An arginine projecting from a helix was the most distinctive residue of this site, and the starting nanobody met it with tyrosines and an aspartate. The target was a TusA family sulfurtransferase from Nitrososphaerota. Every structure and binding outcome here came from computation rather than experiment.

Target sequence: MSQEDSSIKPDKTIDMKGLLCPEPVFRTKQTIKEMNIDEILEVFADDPVAEEDIKSWINKSENELLSFNKDDKLLKFLIRKVK

Starting nanobody, numbered sequentially along the chain: EVQLVESGGGVVQPGGSLRLSCAASGFTVDKYVMYWYRQAAGIERELIASIIRSGDTDYVDSVKGRFTISRDNSENTMYLQMNSLRAEDTGLYYCARDKDPPPGDTINYKKNYNYWGQGTLVTVSS

Modelled complex:
Amino acid sequence: MSQEDSSIKPDKTIDMKGLLCPEPVFRTKQTIKEMNIDEILEVFADDPVAEEDIKSWINKSENELLSFNKDDKLLKFLIRKVK
Amino acid sequence: EVQLVESGGGVVQPGGSLRLSCAASGFTVDKYVMYWYRQAAGIERELIASIIRSGDTDYVDSVKGRFTISRDNSENTMYLQMNSLRAEDTGLYYCARDKDPPPGDTINYKKNYNYWGQGTLVTVSS
């Protein structure tokens, strides 16, 4: 079942297209730390390494990946701050 | 008129220490997430450390355990204490602050997403 941006309204959006590792995962981490519990972060990136980096960090941090989409090189994450 | 001015760079031997300063004006250092970056000759500027508003810090692996970011709110200054310096730490060091996002909270990092200082040069050589 798809959870797309039209049904989920993020509280904050960061656009990291054009940034290379480790900056996308580093900034995603710092942004989540600054947010309130239950808020939703939308992330855009296009470094291929960022897909694994961000997914791995979400899992390790025990936050929630609501959706992930990849269109060509464009990566889009919706992440709920749980912890 | 946000301004960031780095200082404290210089020439140091391997194993030595330096403390960099980032004097801020136009905002207070504890109200924004702030960063240190560095740039070696011929490569892109790399993010190395951050301090968030609460004071929590984080570092990339290459500097973790050797570098410590701190701030002094009364002096409106962020610091980077660099210990056990190595030749690969040579470069131009910048402090940075995120720009204020427009209403709707989108930060576009590939465009003009940071305020930057002019940089301070660190040279590690014997």

That arginine, Arg27, shared the target's helical face with Glu23, Phe26, Lys29, Gln30, Lys33 and Glu34. The binder covered this face with CDR1, CDR2 and framework residues, while CDR3 ran along the target strand from Thr13 to Asp15. Each trial modified the reference, meaning the best design so far, and substitutions were carried forward only where stated.

## Trial 1

In CDR3, Pro103 went to Thr and Lys110 to Ser. The proline had no lasting contact, and the lysine only grazed target Asp15 and Lys17. With both applied, predicted binding went up, and this became the reference. Thr103 remained free and Ser110 grazed the same residues, so the contacts did not explain the gain.

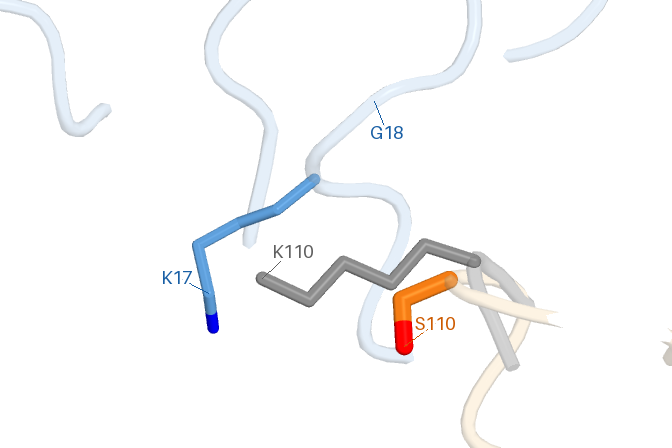
Lys110 to Ser, with the old side chain gray, the new one orange, and target Lys17 and Gly18 blue. Each close-up shows one of several predicted models, with close polar atoms joined by dashes; the text goes by what most predictions agree on, which may be fewer bonds.

## Trial 2

Asp58 to Ser in CDR2 came with Asp98 to Arg in CDR3. Asp58 had lain against target Phe26, hydrogen-bonded to Gln30 and formed salt bridges with Lys29 and Lys33; Asp98 had paired with target Arg27. The combination was predicted to be strongly unfavorable. No reliable binding geometry emerged, plausibly because it removed complementary charges and set arginine against arginine.

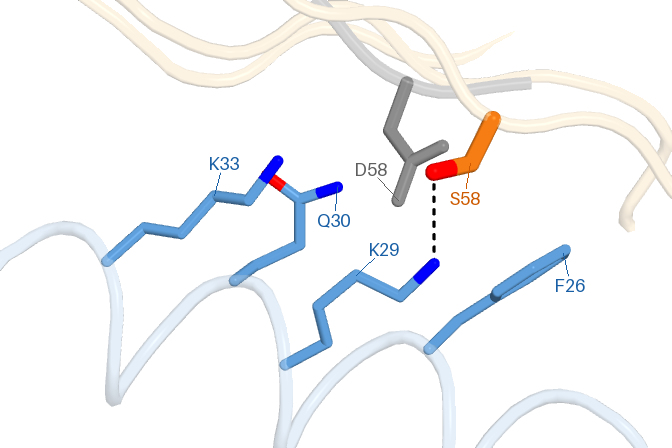
Asp58 to Ser, with target Phe26, Lys29, Gln30 and Lys33.

## Trial 3

Ser50 to Val replaced a CDR2 residue touching target Phe26 and Gln30, and Tyr109 to Leu replaced a CDR3 ring lying among target Ile14, Asp15, Met16, Leu19 and Arg27. The variant's modelled affinity sank below the reference. Val50 lost the serine's hydrogen bond to Gln30, while Leu109 kept its backbone bond to Asp15 but packed only against Met16 and Arg27. Either loss could have mattered.

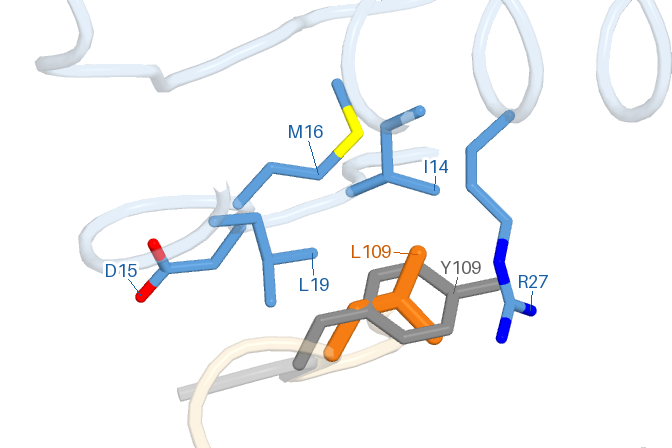
Tyr109 to Leu, with target Ile14, Asp15, Met16, Leu19 and Arg27.

## Trial 4

CDR2's Arg53, salt-bridged to target Glu34, went to Lys, and CDR3's Thr106, resting on target Thr13, went to Gln. Computed affinity afterward was reduced. Both new residues preserved those contacts, although binder Asp58 lost its hydrogen bond to target Gln30. The local contacts offered no clear cause.

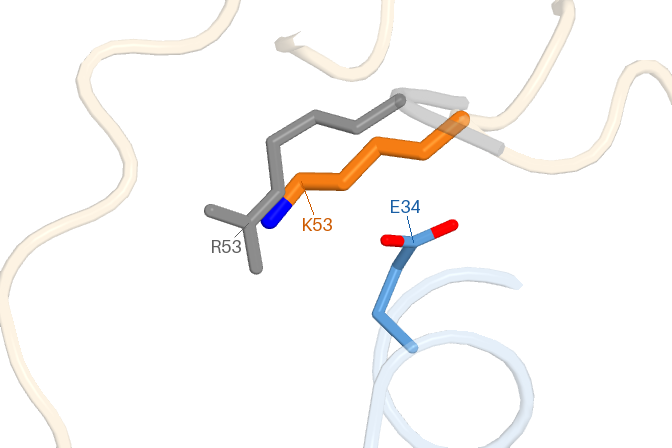
Arg53 to Lys, with target Glu34.

## Trial 5

Thr106 to Asn and Tyr109 to Arg altered the binder's contact with target Thr13 and its ring between the target's strand and helix. In their presence, predicted binding appeared essentially unaffected. Asn106 only brushed the strand, Arg109 had no stable partner, and backbone pairing with Thr13 was lost. A new hydrogen bond from binder Asn114 to target Arg27 may have compensated.

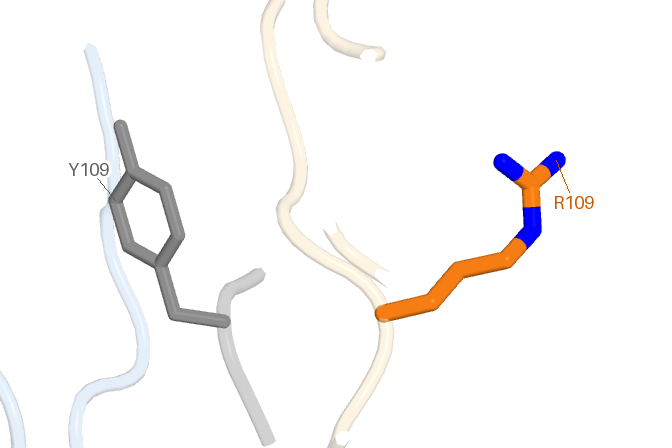
Tyr109 to Arg, with the old binder superposed on the new pose and no target residue near enough to draw.

## Trial 6

Binder Asp58, partner of target Lys29 and Lys33, went to Tyr, and CDR3's Asp105, backbone-paired with target Thr13, went to Ile. With these applied, predicted binding went down. Ile105 kept the pairing, whereas Tyr58 lay against target Phe26 and Gln30 without the salt bridges, and neighboring CDR2 contacts loosened. Aromatic packing was probably a poor exchange for charge.

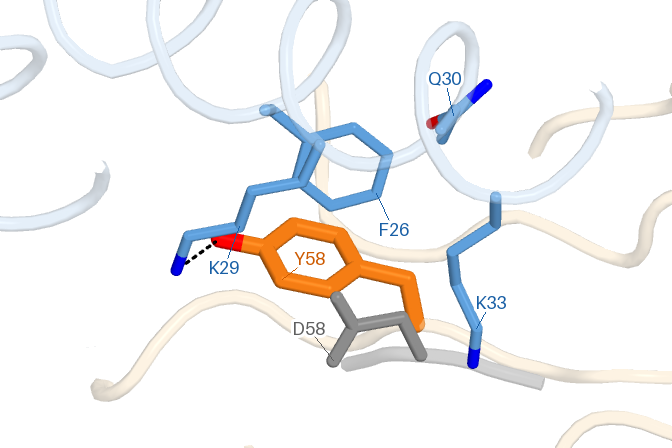
Asp58 to Tyr, with target Phe26, Lys29, Gln30 and Lys33.

## Trial 7

Arg53 to Asp reversed the binder charge facing target Glu34, while Thr106 to Leu changed the side chain on target Thr13. The modelled effect was unfavorable. Leu106 still touched Thr13, but Asp53 disengaged, and binder Ser50 and Asp58 lost their hydrogen bonds to target Gln30. Repulsion from Glu34 may have unsettled CDR2.

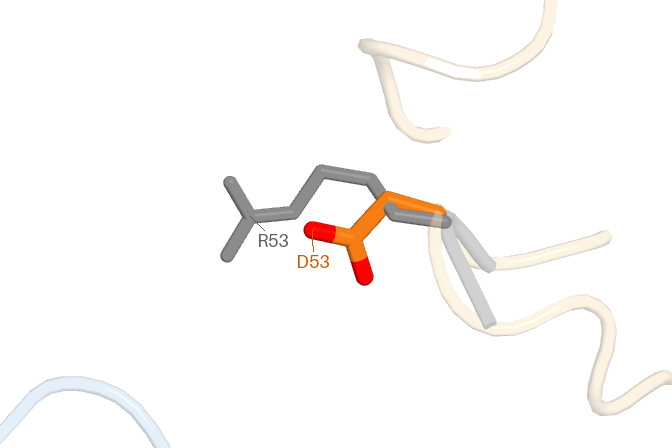
Arg53 to Asp, with the old binder superposed on the new pose and no target residue near enough to draw.

## Trial 8

Tyr35 to Ala in CDR1 accompanied Ile107 to Thr in CDR3. The tyrosine had packed against and hydrogen-bonded to target Arg27; the isoleucine had covered target Ile14 while its backbone paired with Thr13 and Asp15. Expected affinity fell far below the reference, and the binder could not be placed with confidence. Trimming its packing against both helix and strand was presumably too much.

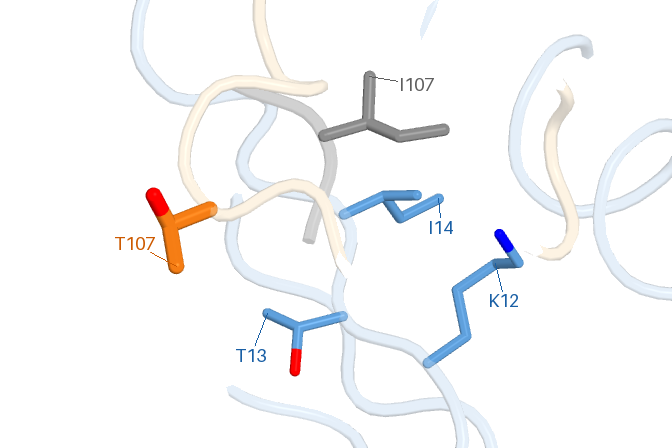
Ile107 to Thr, with the variant superposed on the earlier pose beside target Lys12, Thr13 and Ile14.

## Trial 9

Binder Arg53, on target Glu34, again went to Lys, now with Ser110 to Gly at the fringe of target Asp15 and Lys17. Predicted affinity was reduced. Lys53 retained the salt bridge but lost the backbone hydrogen bond, and Gly110 stayed peripheral. Together with trial 4, this suggested that arginine offered more than charge, though lysine was never tested alone.

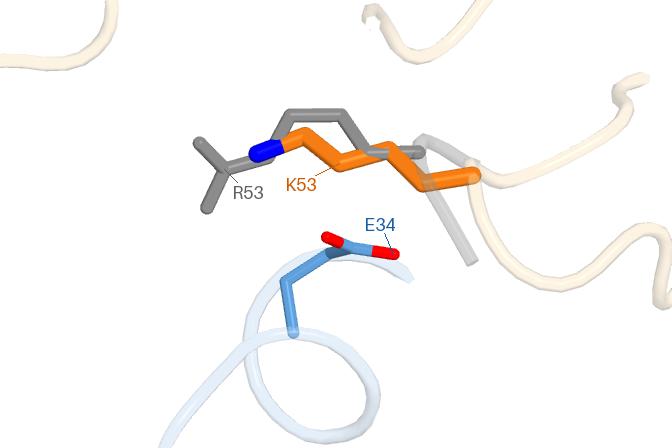
Arg53 to Lys, beside target Glu34.

## Trial 10

Asp105 to Tyr changed a binder residue backbone-paired with target Thr13, and Tyr109 to Leu again replaced the ring between strand and helix. Modelled binding appeared about the same. Tyr105 merely skimmed Thr13, Leu109 reached target Met16, Leu19 and Arg27, and binder Asn114 again bonded to Arg27. Leucine was thus tolerable in this setting, casting some suspicion on Val50 in trial 3.

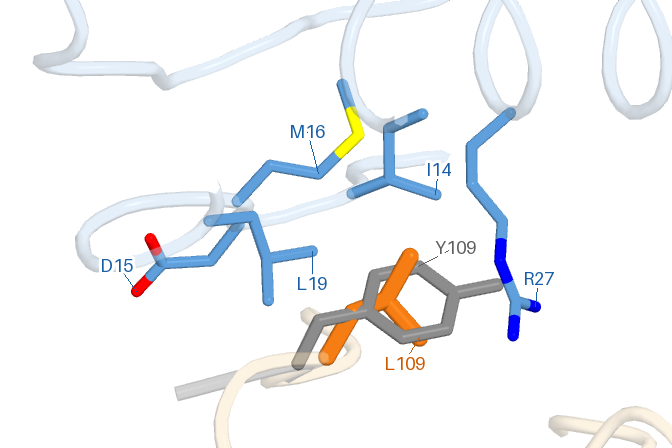
Tyr109 to Leu, among target Ile14, Asp15, Met16, Leu19 and Arg27.

## Trial 11

Binder Arg53, paired with target Glu34, went to Met, and Ile107, lying on target Ile14, went to Arg. Once both were applied, computed binding went down. Met53 touched Glu34 without a salt bridge or hydrogen bond. Arg107 kept the strand contacts and made its own bridge to Glu34, which apparently could not replace the one from CDR2.

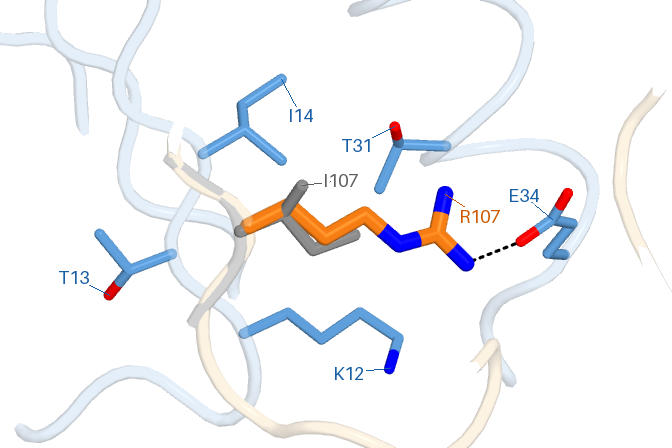
Ile107 to Arg, with target Lys12, Thr13, Ile14, Thr31 and Glu34.

## Trial 12

Asp58 to Ser revisited the binder's partner for target Lys29 and Lys33, alongside Ser110 to Thr, where the serine had grazed target Asp15 and Lys17. The prediction was unfavorable. Ser58 stayed on target Phe26 and hydrogen-bonded to Lys33, while Thr110 settled against Lys17. A neutral hydroxyl probably served the helix lysines less well than a carboxylate.

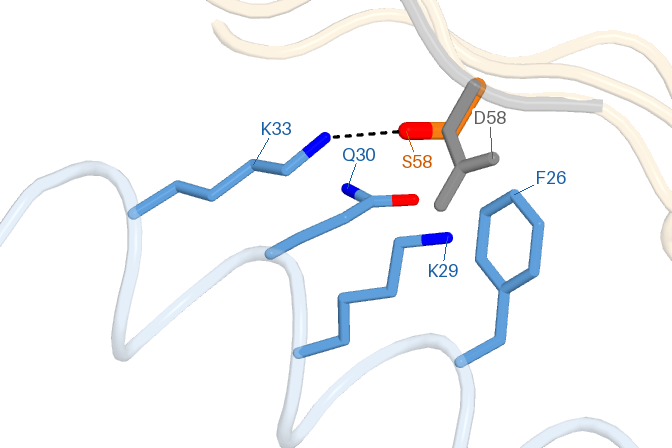
Asp58 to Ser, facing target Phe26, Lys29, Gln30 and Lys33.

## Trial 13

CDR1's Val33, which rested against target Glu34, went to Ser, and CDR3's Gly104, which had no persistent contact, went to Glu. Predicted affinity rose above the reference, and both substitutions were carried forward. Ser33 scarcely reached Glu34, and Glu104 gained a backbone hydrogen bond to target Lys12, although some CDR2 contacts lapsed. Either the new bond or the removal of a hydrophobic group beside a carboxylate could have helped.

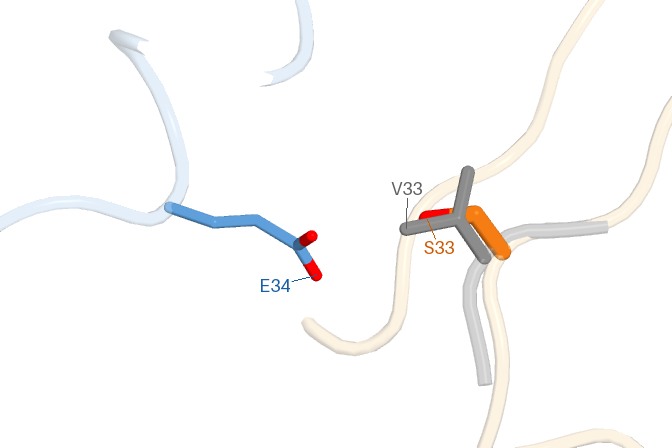
Binder Val33 to Ser, with target Glu34.

## Trial 14

Asp100 to Tyr and Asn112 to Gly changed CDR3 residues with no stable hold on the target. Computed affinity improved, making this the reference. Neither new residue engaged the target, but binder Pro102 now met target Glu34, Ile107 packed against target Ile14, and Asn114 bonded to target Arg27. Binder Thr106 eased off target Thr13, and Tyr113 lost its bond to target Glu23. The effect was probably indirect, through loop shape.

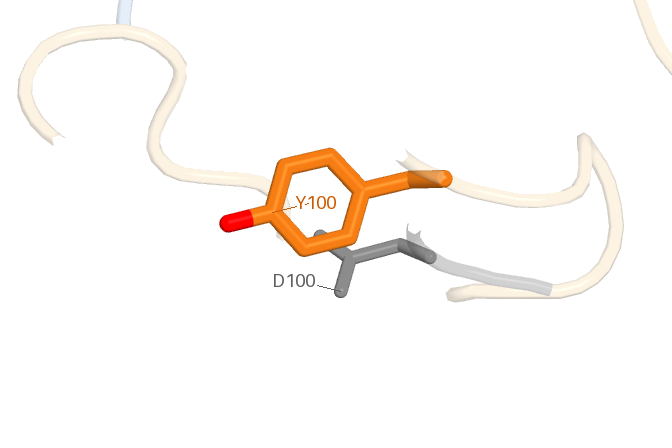
Asp100 to Tyr, with no target residue near enough to draw.

## Trial 15

Binder Thr103, now brushing target Lys12, went to Gly, and Tyr109, on target Ile14, Met16, Leu19 and Arg27, went to Glu. In their presence, predicted binding appeared greatly diminished. Neither replacement held a contact, and CDR3 lost backbone bonds to target Lys12 and Thr13. Since arginine had been tolerated at 109 in an earlier reference, negative charge near target Asp15 seemed a likelier cause than ring loss alone; glycine may also have loosened the loop.

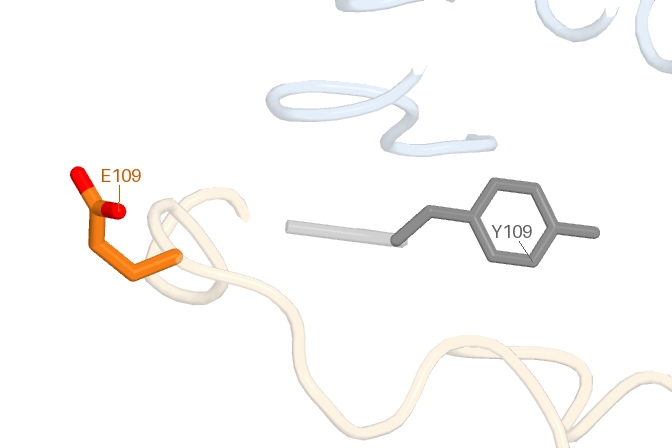
Tyr109 to Glu, with the old binder superposed on the new pose and no target residue near enough to draw.

## Trial 16

Asn108 to Arg changed a CDR3 residue lying against target Asp15, and Tyr109 to Asp replaced the adjacent ring, whose backbone bonded to that same aspartate. With both applied, modelled binding dropped steeply. The new residues made only glancing contacts, and the tyrosine's packing and backbone bond were gone. An acid again seemed ill suited to this partly hydrophobic patch, though Arg108 may have contributed.

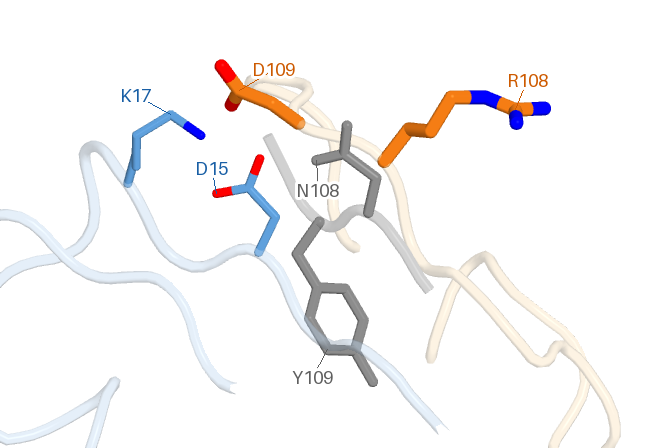
Tyr109 to Asp and Asn108 to Arg, with the old binder superposed on the new pose beside target Asp15 and Lys17.

## Trial 17

Binder Asp58, by now touching target Phe26 and bridging to Lys29, went to Ile, and Asp105, backbone-paired with target Thr13, went to His. The pair was computed to be strongly unfavorable. His105 kept its pairing and added a bond to the backbone of target Asp11. Ile58 packed against target Phe26, Gln30 and Lys33, while binder Ile107 left target Ile14. The missing carboxylate at 58 was again the likeliest cause.

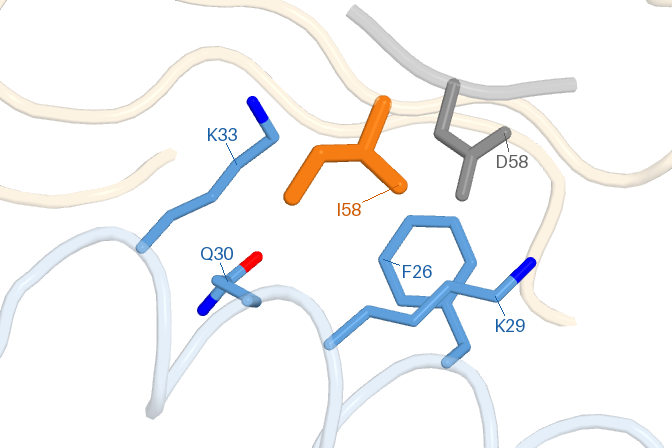
Asp58 to Ile, with target Phe26, Lys29, Gln30 and Lys33.

## Trial 18

In CDR3, Thr106, lightly touching target Thr13, went to Asn, and Asn114, hydrogen-bonded to target Arg27, went to Gln. The variant's expected affinity sank far below the reference. Asn106 remained marginal, Gln114 lost the bond, and binder Pro102 left target Glu34, although Tyr113 regained its bond to target Glu23. The longer amide at 114 probably fitted Arg27 poorly.

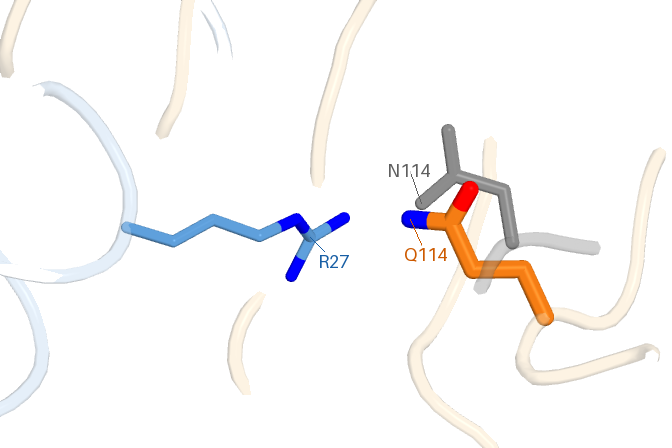
Asn114 to Gln, with target Arg27.

## Trial 19

Glu104 to Gly reverted the binder residue backbone-bonded to target Lys12, while Asn114 to Gln again changed a partner of target Arg27. Predicted affinity afterward was sharply reduced. Gly104 kept its bond, but Gln114 only skimmed target Glu23 and Arg27. The repeated loss pointed toward position 114, without isolating it.

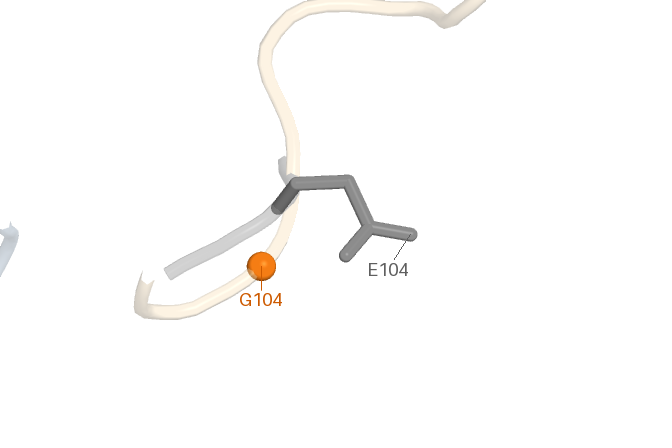
Glu104 to Gly, with no target residue near enough to draw.

## The final design

The overall best came from trial 14 and was predicted to bind far better than the start, with a confidently modelled interface. It carried Val33 to Ser, Asp100 to Tyr, Pro103 to Thr, Gly104 to Glu, Lys110 to Ser and Asn112 to Gly.

Final sequence: EVQLVESGGGVVQPGGSLRLSCAASGFTVDKYSMYWYRQAAGIERELIASIIRSGDTDYVDSVKGRFTISRDNSENTMYLQMNSLRAEDTGLYYCARDKYPPTEDTINYSKGYNYWGQGTLVTVSS

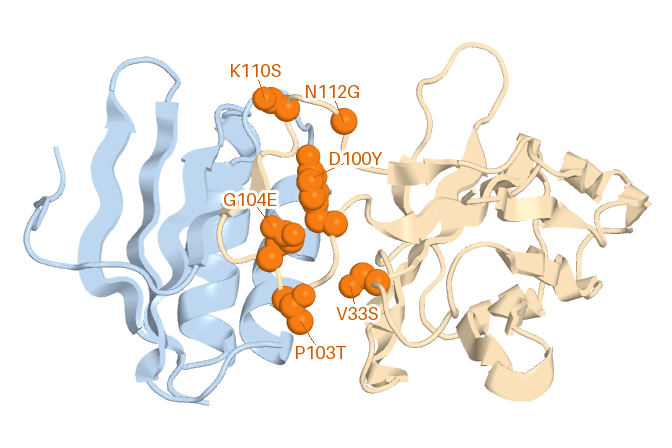
The final complex, with the target pale blue, the binder pale orange, and side chains differing from the start as orange spheres.

## What this target wanted

On the helix, the predictions favored surrounding target Arg27 with the binder's aromatic Tyr35, Tyr37, Tyr109 and Tyr113, acidic Asp98 and the short amide of Asn114. Binder Leu47 and Val60 supplied hydrophobic cover for target Phe26. In CDR2, the preferred arrangement was a small hydroxyl at 50 for target Gln30, Ile52 against the helix, arginine at 53 for target Glu34, and aspartate at 58 for target Lys29.

Along the strand, they favored backbone hydrogen bonds from binder positions 102, 104, 105, 107 and 109, with hydrophobic packing from Ile107 and Tyr109. Leucine or arginine at 109 was tolerated in some combinations. The changes to avoid, all inferred from paired substitutions, were acids at 109, glutamine at 114, replacement of Arg53 or Asp58, and probably a positive charge at 98 or smaller side chains at 35 and 107. The predicted gains came from changing peripheral residues, mostly in CDR3, while leaving the central side chains in place.